# Mutating a nanobody against a YoeB family toxin

The surface this nanobody covered was a stretch of helices and a short strand near the target's N-terminus, where charged side chains lie among leucines. The target is a YoeB family toxin from a type II toxin-antitoxin system of Herbaspirillum.

Target sequence: MKLLLTPGAAEDLDFWQATDRPFAEKICRILRKLKHGQPLPGHQITQLPLNLHGLNAVRVSAEHRIVFERLRDDIIVHQCRFHI

Starting nanobody: QVQLVESGGGLVQAGGSLRLSCAASGRTFSVLEMGWFRQAPGKEREFVAAIWLSDGDTYYADSVKGRFTISRDNAKNTVYLQMNSLKPEDTAVYYCAADEGTIEGGVLSDYNYWGQGTQVTVSS

Folding the sequences together gives this model.
């Protein structure tokens, strides 16, 4: 299984690495737990509305989400800044 | 660069216990987490356990939950894998790994640094 970041998600992570390294580390921890199928205590996962079919969001903070989808055995991360 | 050296492998009877150690040296300040993987002959390398170094948070593969415990020595750059209730299916080369959270080409990489591995053999 692979975890893949779209260019947009990679730009979001670059933003966090440059502006708030502890938050970037928090995001990386969540991404590895998703990749390994591990629990995410304290991080709510919600399925997004039907018009964003197949997408899920992990709450990182009040203002920020990780948006991802599962495709076969892979995880595609679309965003890790802001919320939808 | 980070160097990882495993120790503590060996031959043990089923139901027995073994403790693996992994000593990290070099530029260890950038390491975010350390973990253990294993590979049996003819199988893919599989995740066993990991520990996040800033707060000590741990996580495990389902196949080892309740039997294995990962821990660290706060005073040393060393992590341990306590393996209890060992089964013949646990027979493998066990690798220590360390991760700086590198993303290359839009892919979250596997762990950046790997040890040479230590053999664990569980006889029936």
């Amino acid at each position: 299984m692979k975890l893949l970041l779209t260019p947009g998600a990679a730009e979001d992570l670059d933003f966090w690495q440059a502006t708030d390294r502890p938050f970037a580390e928090k995001i990386c921890r969540i991404l590895r737990k998703l990749k390994h199928g591990q629990p995410l205590p304290g991080h709510q996962i919600t399925q997004l509305p039907l018009n964003l079919h197949g997408l899920n969001a992990v709450r990182v903070s009040a203002e920020h989400r990780i948006v991802f989808e599962r495709l076969r055995d892979d995880i595609i991360v679309h965003q890790c800044r802001f919320h939808i | 660069q980070v160097q990882l050296v495993e120790s503590g492998g060996g031959l043990v009877q089923a139901g027995g216990s073994l403790r693996l150690s992994c000593a990290a040296s070099g530029r260890t300040f950038s390491v975010l987490e350390m973990g253990w993987f294993r590979q049996a002959p003819g199988k893919e390398r599989e995740f066993v356990a990991a520990i996040w170094l800033s707060d000590g948070d741990t996580y495990y593969a389902d196949s080892v939950k309740g039997r294995f415990t990962i821990s660290r020595d706060n005073a040393k750059n060393t992590v341990y894998l306590q393996m209890n209730s060992l089964k013949p299916e646990d027979t493998a080369v066990y690798y220590c790994a360390a991760d700086e959270g590198t993303i290359e080409g839009g892919v979250l990489s596997d762990y950046n640094y790997w040890g040479q591995g230590t053999q664990v053999t569980v006889s029936s």

All structures and binding outcomes here were predicted from models of the complex, and none was measured. Residues are numbered sequentially along each chain, without an antibody numbering scheme. Each design was made from the working design, the leader at that point, and compared with it. The starting nanobody had no reliably predicted binding position.

## Asp99Phe + Tyr111Trp

With Asp99Phe + Tyr111Trp, both in CDR3, the modelled interaction got much stronger. The nanobody now settled into a definite pose, with both new rings against the target's Arg32. Arginine's long stem and flat charged tip make a good surface for aromatics, although the two mutations' contributions could not be separated here. This became the working design.

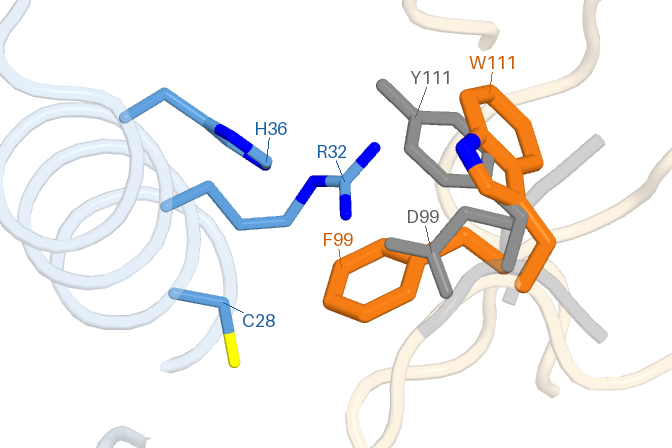
Asp99Phe + Tyr111Trp near the target's Cys28, Arg32 and His36, with old side chains in gray, new ones in orange and target residues in blue. These views use one predicted model apiece and draw its polar contacts as dashes; the text follows the consensus of the predictions, so the two can differ.

## Phe99Gln

Phe99Gln scored far below the working design. The binder's phenylalanine had rested on the target's Arg32, and with glutamine the model no longer placed the nanobody with confidence. Trp111 was still present, so it was not enough without the ring at 99. Phe99 stayed.

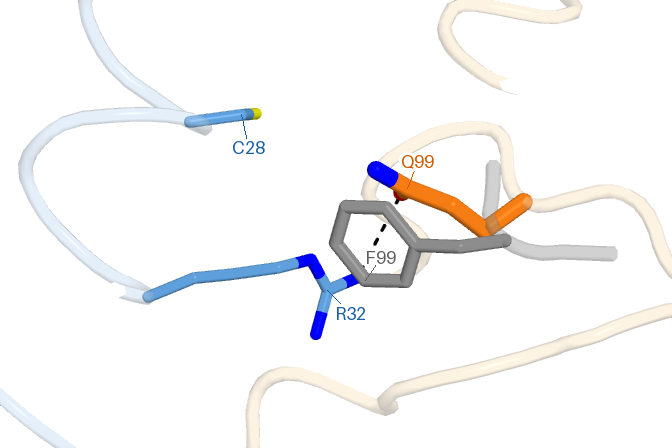
Phe99Gln beside the target's Cys28 and Arg32.

## Phe29Asp + Asp57Ile

Phe29Asp + Asp57Ile came out ahead in the prediction. In CDR1, position 29 hydrogen-bonded to the target's Arg21 through the backbone both before and after. In CDR2, Ile57 traded a salt bridge with the target's Arg29 for packing against it, perhaps a good exchange because exposed salt bridges compete with water.

Nearby contacts rearranged too: the binder's Trp52 gained the target's Cys28, and Phe99 left Arg32, though it lay against Cys28. Neither mutation could take sole credit, and both were carried forward.

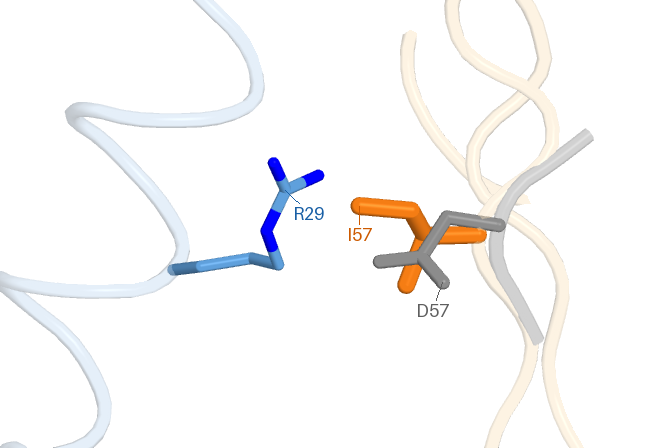
Asp57Ile beside the target's Arg29, with the old binder superimposed on the new pose.

## Val107Leu + Leu108His

After Val107Leu + Leu108His, the design was greatly inferior by the score and lacked a dependable pose. These CDR3 residues had lain along the target's strand, Val107 against Lys2 and Leu4. The binder's Leu108 had made a backbone-to-backbone hydrogen bond with Leu3 while packing against Leu3 and Leu31. Polar histidine probably suited those leucines poorly, but the change at 107 may also have mattered. Both were dropped.

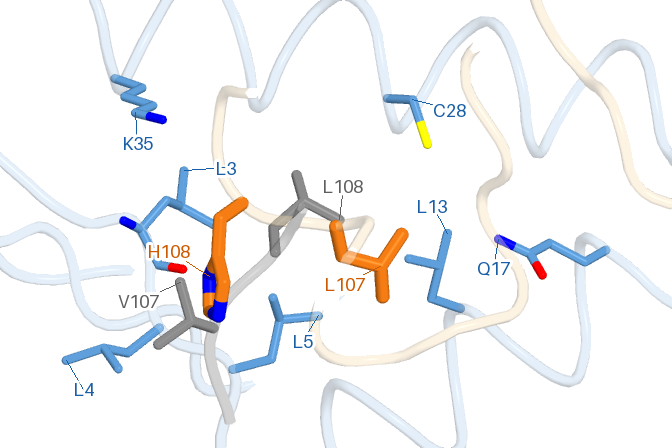
Val107Leu + Leu108His near the target's Leu3, Leu4, Leu5 and Lys35.

## Leu32Arg + Val107Ile

The pair Leu32Arg + Val107Ile weakened the modelled interaction. Ile107 kept valine's contacts with the target's Lys2 and Leu4. In CDR1, the binder's Leu32 had packed on the target's Arg21 and Glu25. Its replacement made a salt bridge with Glu25 and a hydrogen bond to Gln17, but also brought positive charge close to Arg21. That repulsion may have outweighed the new bonds, and neither mutation was kept.

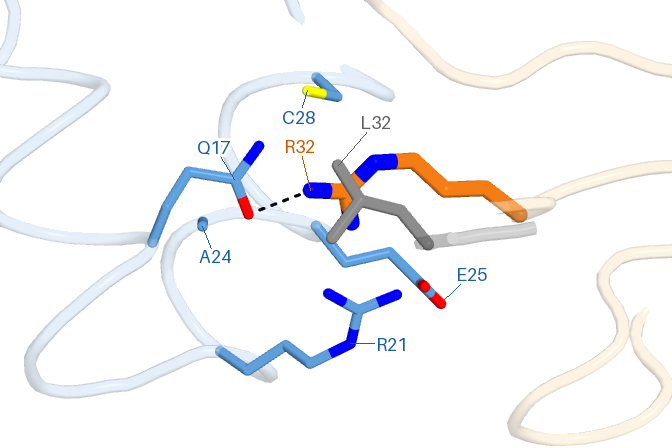
Leu32Arg among the target's Gln17, Arg21, Glu25 and Cys28.

## Ser54His + Gly101Thr

Ser54His + Gly101Thr scored about level with the working design. In CDR2, His54 preserved serine's packing on the target's Arg21 and Pro22 and its hydrogen bonds to Glu25, and added one to Arg21. In CDR3, Gly101 had offered only a backbone hydrogen bond to the target's Gln17, whereas threonine bonded to Gln17 and packed on it and Leu13. The extra contacts brought no net gain, so the working design stood.

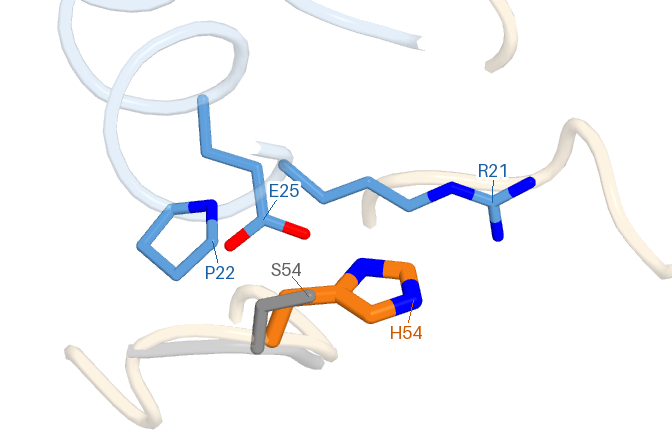
Ser54His beside the target's Arg21, Pro22 and Glu25.

## Ser30Asn + Phe99Asp

Ser30Asn + Phe99Asp fell far behind in the prediction. The binder's residue 30 only grazed the target's Arg21 in either form. Asp99 formed a salt bridge with the target's Arg32 in place of phenylalanine's packing on Cys28, and the binder's Ile57 lost its hold on Arg29. As with glutamine earlier, a polar group seemed a poor substitute for the ring, even with a complementary charge. The pair was discarded.

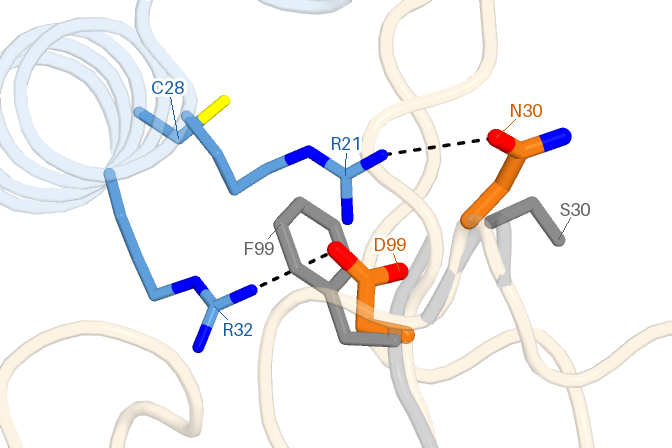
Ser30Asn + Phe99Asp near the target's Arg21, Cys28 and Arg32.

## Leu53Ser

Leu53Ser made the modelled interaction much weaker, leaving no trustworthy pose. The binder's Leu53 had only brushed the target's Glu25, so direct contacts did not explain the loss. It may help shape CDR2, whose neighbouring residues lay on the target. Leucine was retained.

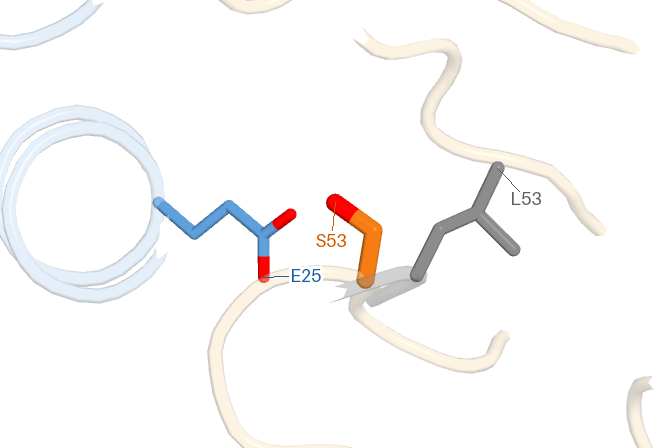
Leu53Ser near the target's Glu25.

## Ser54Arg

On its own, Ser54Arg scored far below the working design. Arginine made a salt bridge with the target's Glu25, but gave up serine's hydrogen bonds to that residue and its packing on Arg21. The binder's Asp55 also lost its backbone bond to Glu25, and Ile57 came off Arg29. Since histidine had been accommodated with those bonds at 54 intact, the trouble was probably arginine's length or charge. Ser54 remained.

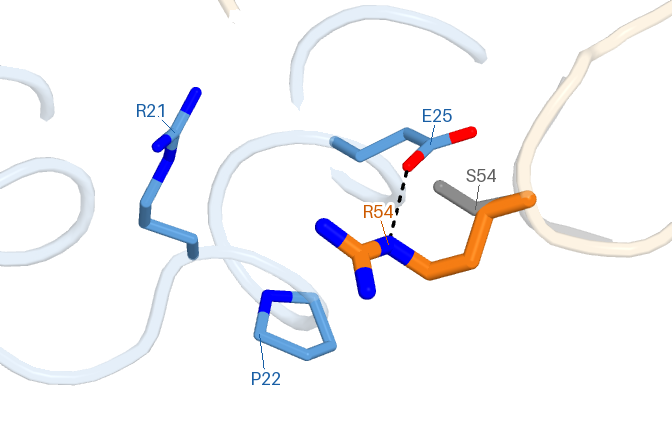
Ser54Arg beside the target's Arg21, Pro22 and Glu25, with the old binder superimposed on the new pose.

## Leu32Lys + Leu53Ala

Combining Leu32Lys + Leu53Ala gave a design that was inferior by the score. Lys32 packed on the target's Gln17, Glu25 and Cys28, but no longer on Arg21 as leucine had. Ala53, like its predecessor, hardly reached Glu25, yet the binder's Ser54, Asp55 and Ile57 each lost a contact. Either a positive charge at 32 or a loosened CDR2 could have been responsible, and both leucines stayed.

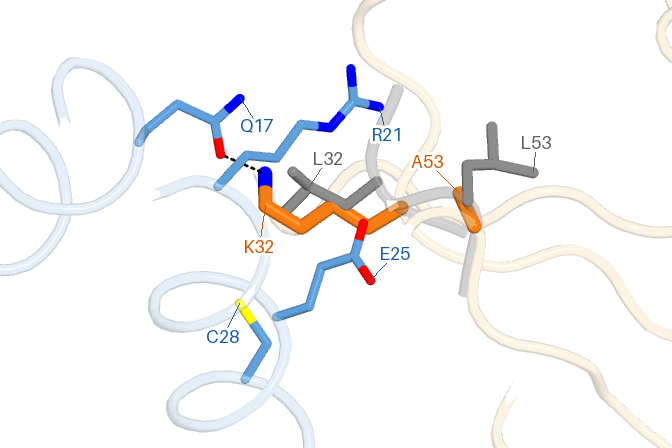
Leu32Lys + Leu53Ala near the target's Gln17, Arg21, Glu25 and Cys28.

## Glu33Asp + Gly106Arg

With Glu33Asp + Gly106Arg, the design came out far behind, and its predicted position became uncertain. CDR1's Glu33 had formed a salt bridge with the target's Arg32, which the shorter aspartate might struggle to reach. CDR3's Gly106 had paired backbone to backbone with the target's Leu5, an arrangement arginine might disturb. The two effects could not be told apart, and neither mutation went forward.

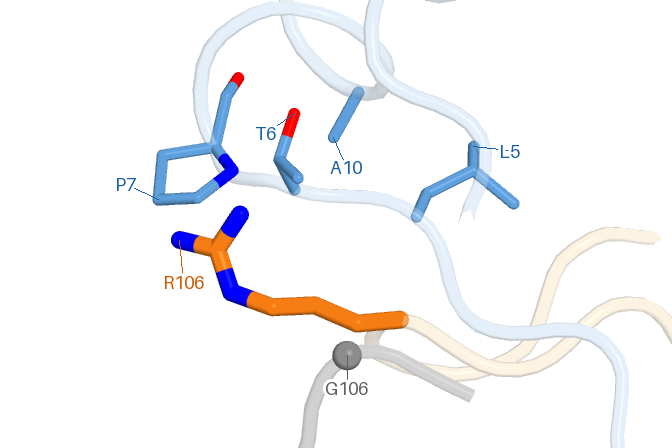
Gly106Arg near the target's Leu5, Thr6, Pro7 and Ala10.

## Phe99Ile + Gly106Ala

Phe99Ile + Gly106Ala weakened the modelled interaction greatly. The nanobody shifted on the target, and Ala106 made a backbone hydrogen bond to the target's Arg32 instead of pairing with Leu5. Ile99 only skimmed Arg32, where phenylalanine had packed on Cys28, and CDR1 lost bonds to Arg21. Hydrophobicity alone may not suffice at 99, though the alanine confounded that reading. The working design was unchanged.

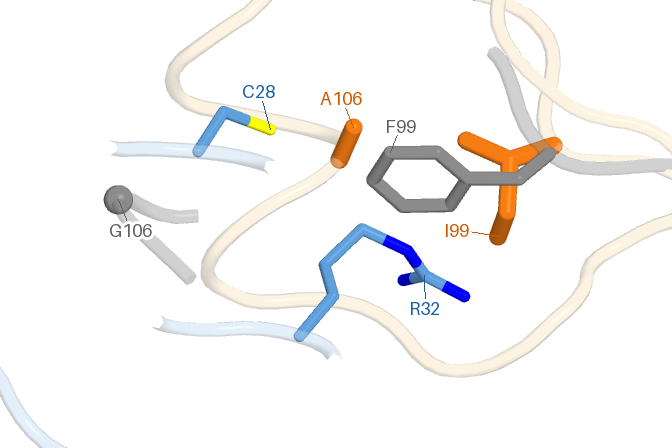
Phe99Ile + Gly106Ala with the target's Cys28 and Arg32, the old binder superimposed on the new pose.

## Gly101Val

The single mutation Gly101Val was superior by the score. Valine replaced glycine's backbone hydrogen bond to the target's Gln17 with packing on Leu13 and Gln17, and the binder's Leu108 gained a contact with Leu5. A small branched side chain apparently covered nonpolar surface that glycine left open. Threonine had reached the same residues without a net gain, but it was more polar and came with a second mutation. Val101 joined the working design.

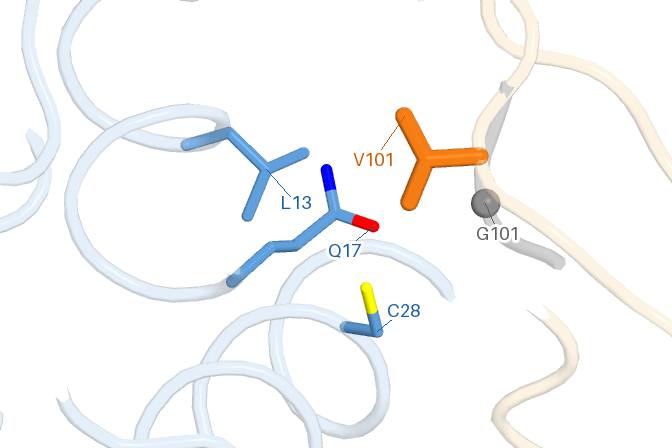
Gly101Val beside the target's Leu13, Gln17 and Cys28.

## Ile57Asp + Ile103Leu

Ile57Asp + Ile103Leu scored below this updated working design. Asp57 restored the salt bridge with the target's Arg29 at the expense of isoleucine's packing. In CDR3, Leu103 still touched the target's Leu5 but missed Ala10, which isoleucine had reached. The binder's Leu32 and Trp52 lost packing as well. The result fitted a preference for isoleucine at 57 without isolating it, and both isoleucines were kept.

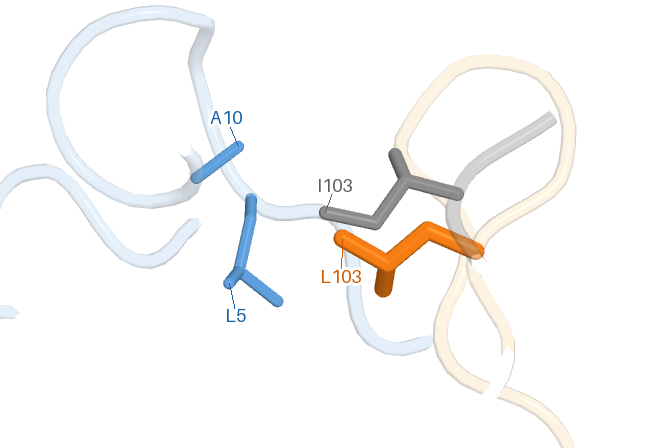
Ile103Leu beside the target's Leu5 and Ala10.

## Gly106Ile

Under Gly106Ile alone, the modelled interaction got weaker. Isoleucine kept the backbone pairing with the target's Leu5 and added packing on Leu4, so there was room for a side chain. However, the binder's Ile103 lost Ala10 and Leu108 lost Leu5. Glycine's flexibility probably let its neighbours seat better, and it was retained.

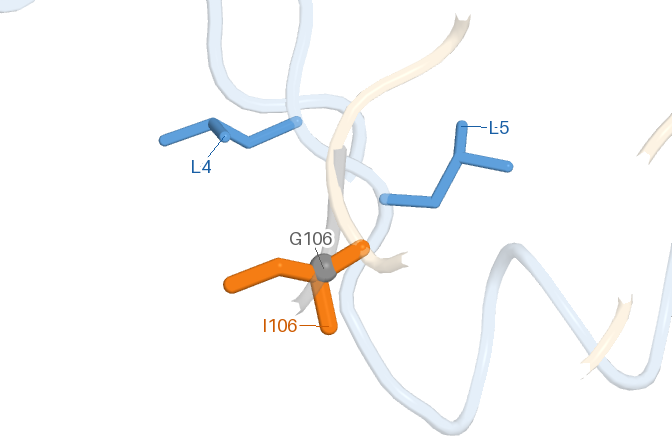
Gly106Ile beside the target's Leu4 and Leu5.

## Ser54Asn + Gly106Ser

Ser54Asn + Gly106Ser finished far behind in the prediction, with no well-defined pose. The binder's Ser54 had hydrogen-bonded to the target's Glu25, and Gly106 to Leu5, so these modest substitutions altered two separate anchors at once. Which mattered more was unclear, and both were set aside.

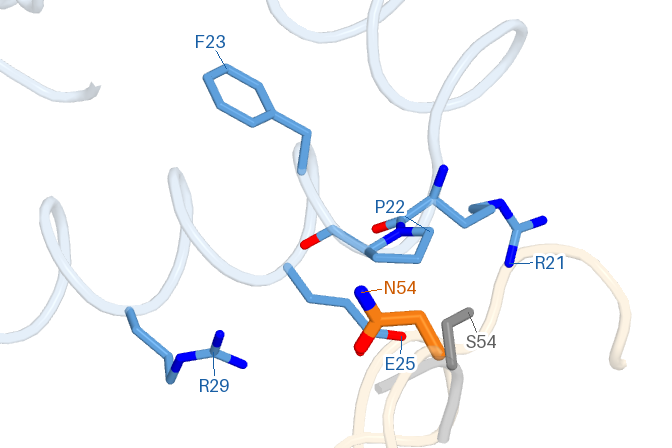
Ser54Asn near the target's Arg21, Pro22, Glu25 and Arg29.

## Ser30Asn

By itself, Ser30Asn left the score essentially unchanged. Asparagine formed a hydrogen bond to the target's Arg21, which serine had scarcely touched, but a bond at the rim may be worth little more than one to water. This also pointed to Phe99Asp as the harmful half of the earlier pair. The working design kept Ser30.

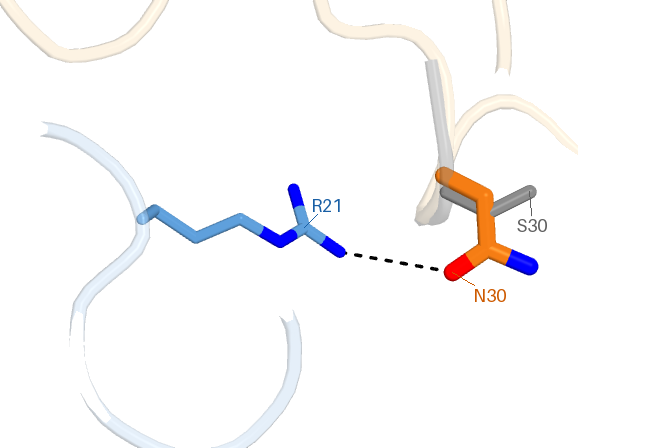
Ser30Asn beside the target's Arg21.

## What this target wants from a binder

The best design overall carried Phe29Asp + Asp57Ile + Asp99Phe + Gly101Val + Tyr111Trp. It scored far above the start and had a confidently predicted interface.

Final nanobody: QVQLVESGGGLVQAGGSLRLSCAASGRTDSVLEMGWFRQAPGKEREFVAAIWLSDGITYYADSVKGRFTISRDNAKNTVYLQMNSLKPEDTAVYYCAAFEVTIEGGVLSDWNYWGQGTQVTVSS

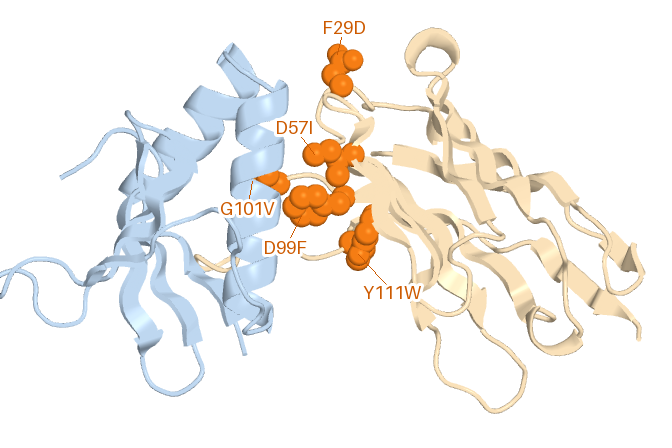
The whole final complex, with the target in pale blue, the binder in pale orange and side chains that differ from the start as orange spheres.

The predictions favor a CDR3 that pairs with the target's strand through the backbones of Gly106 and Leu108 and covers nearby nonpolar surface. The binder's Val107 lay on Lys2 and Leu4, Leu108 on Leu3, Leu5 and Leu31, and Ile103 on Leu5 and Ala10. Single mutations supported phenylalanine at 99, finally against Cys28, valine at 101 against Leu13 and Gln17, and glycine at 106.

On the charged helical face, the predictions favor packing combined with a few well-placed polar bonds. The binder's Trp52 spanned Glu25, Cys28, Arg29 and Arg32, while Leu32 covered Arg21 and Glu25, and Ile57 lay on Arg29. Ser54 hydrogen-bonded to Glu25, Asp55 made a salt bridge with Arg29, and Glu33 and Tyr59 engaged Arg32. Leu53 was worth keeping despite its minimal contact.

The predictions argue against polar residues at binder position 99, arginine at 54, shrinking 53 and replacing Gly106. Less certainly, they disfavor positive charge at 32 and histidine at 108. Above all, the target's charges were a poor guide: every design that traded packing for a salt bridge at 32, 54, 57 or 99 came out behind in the prediction.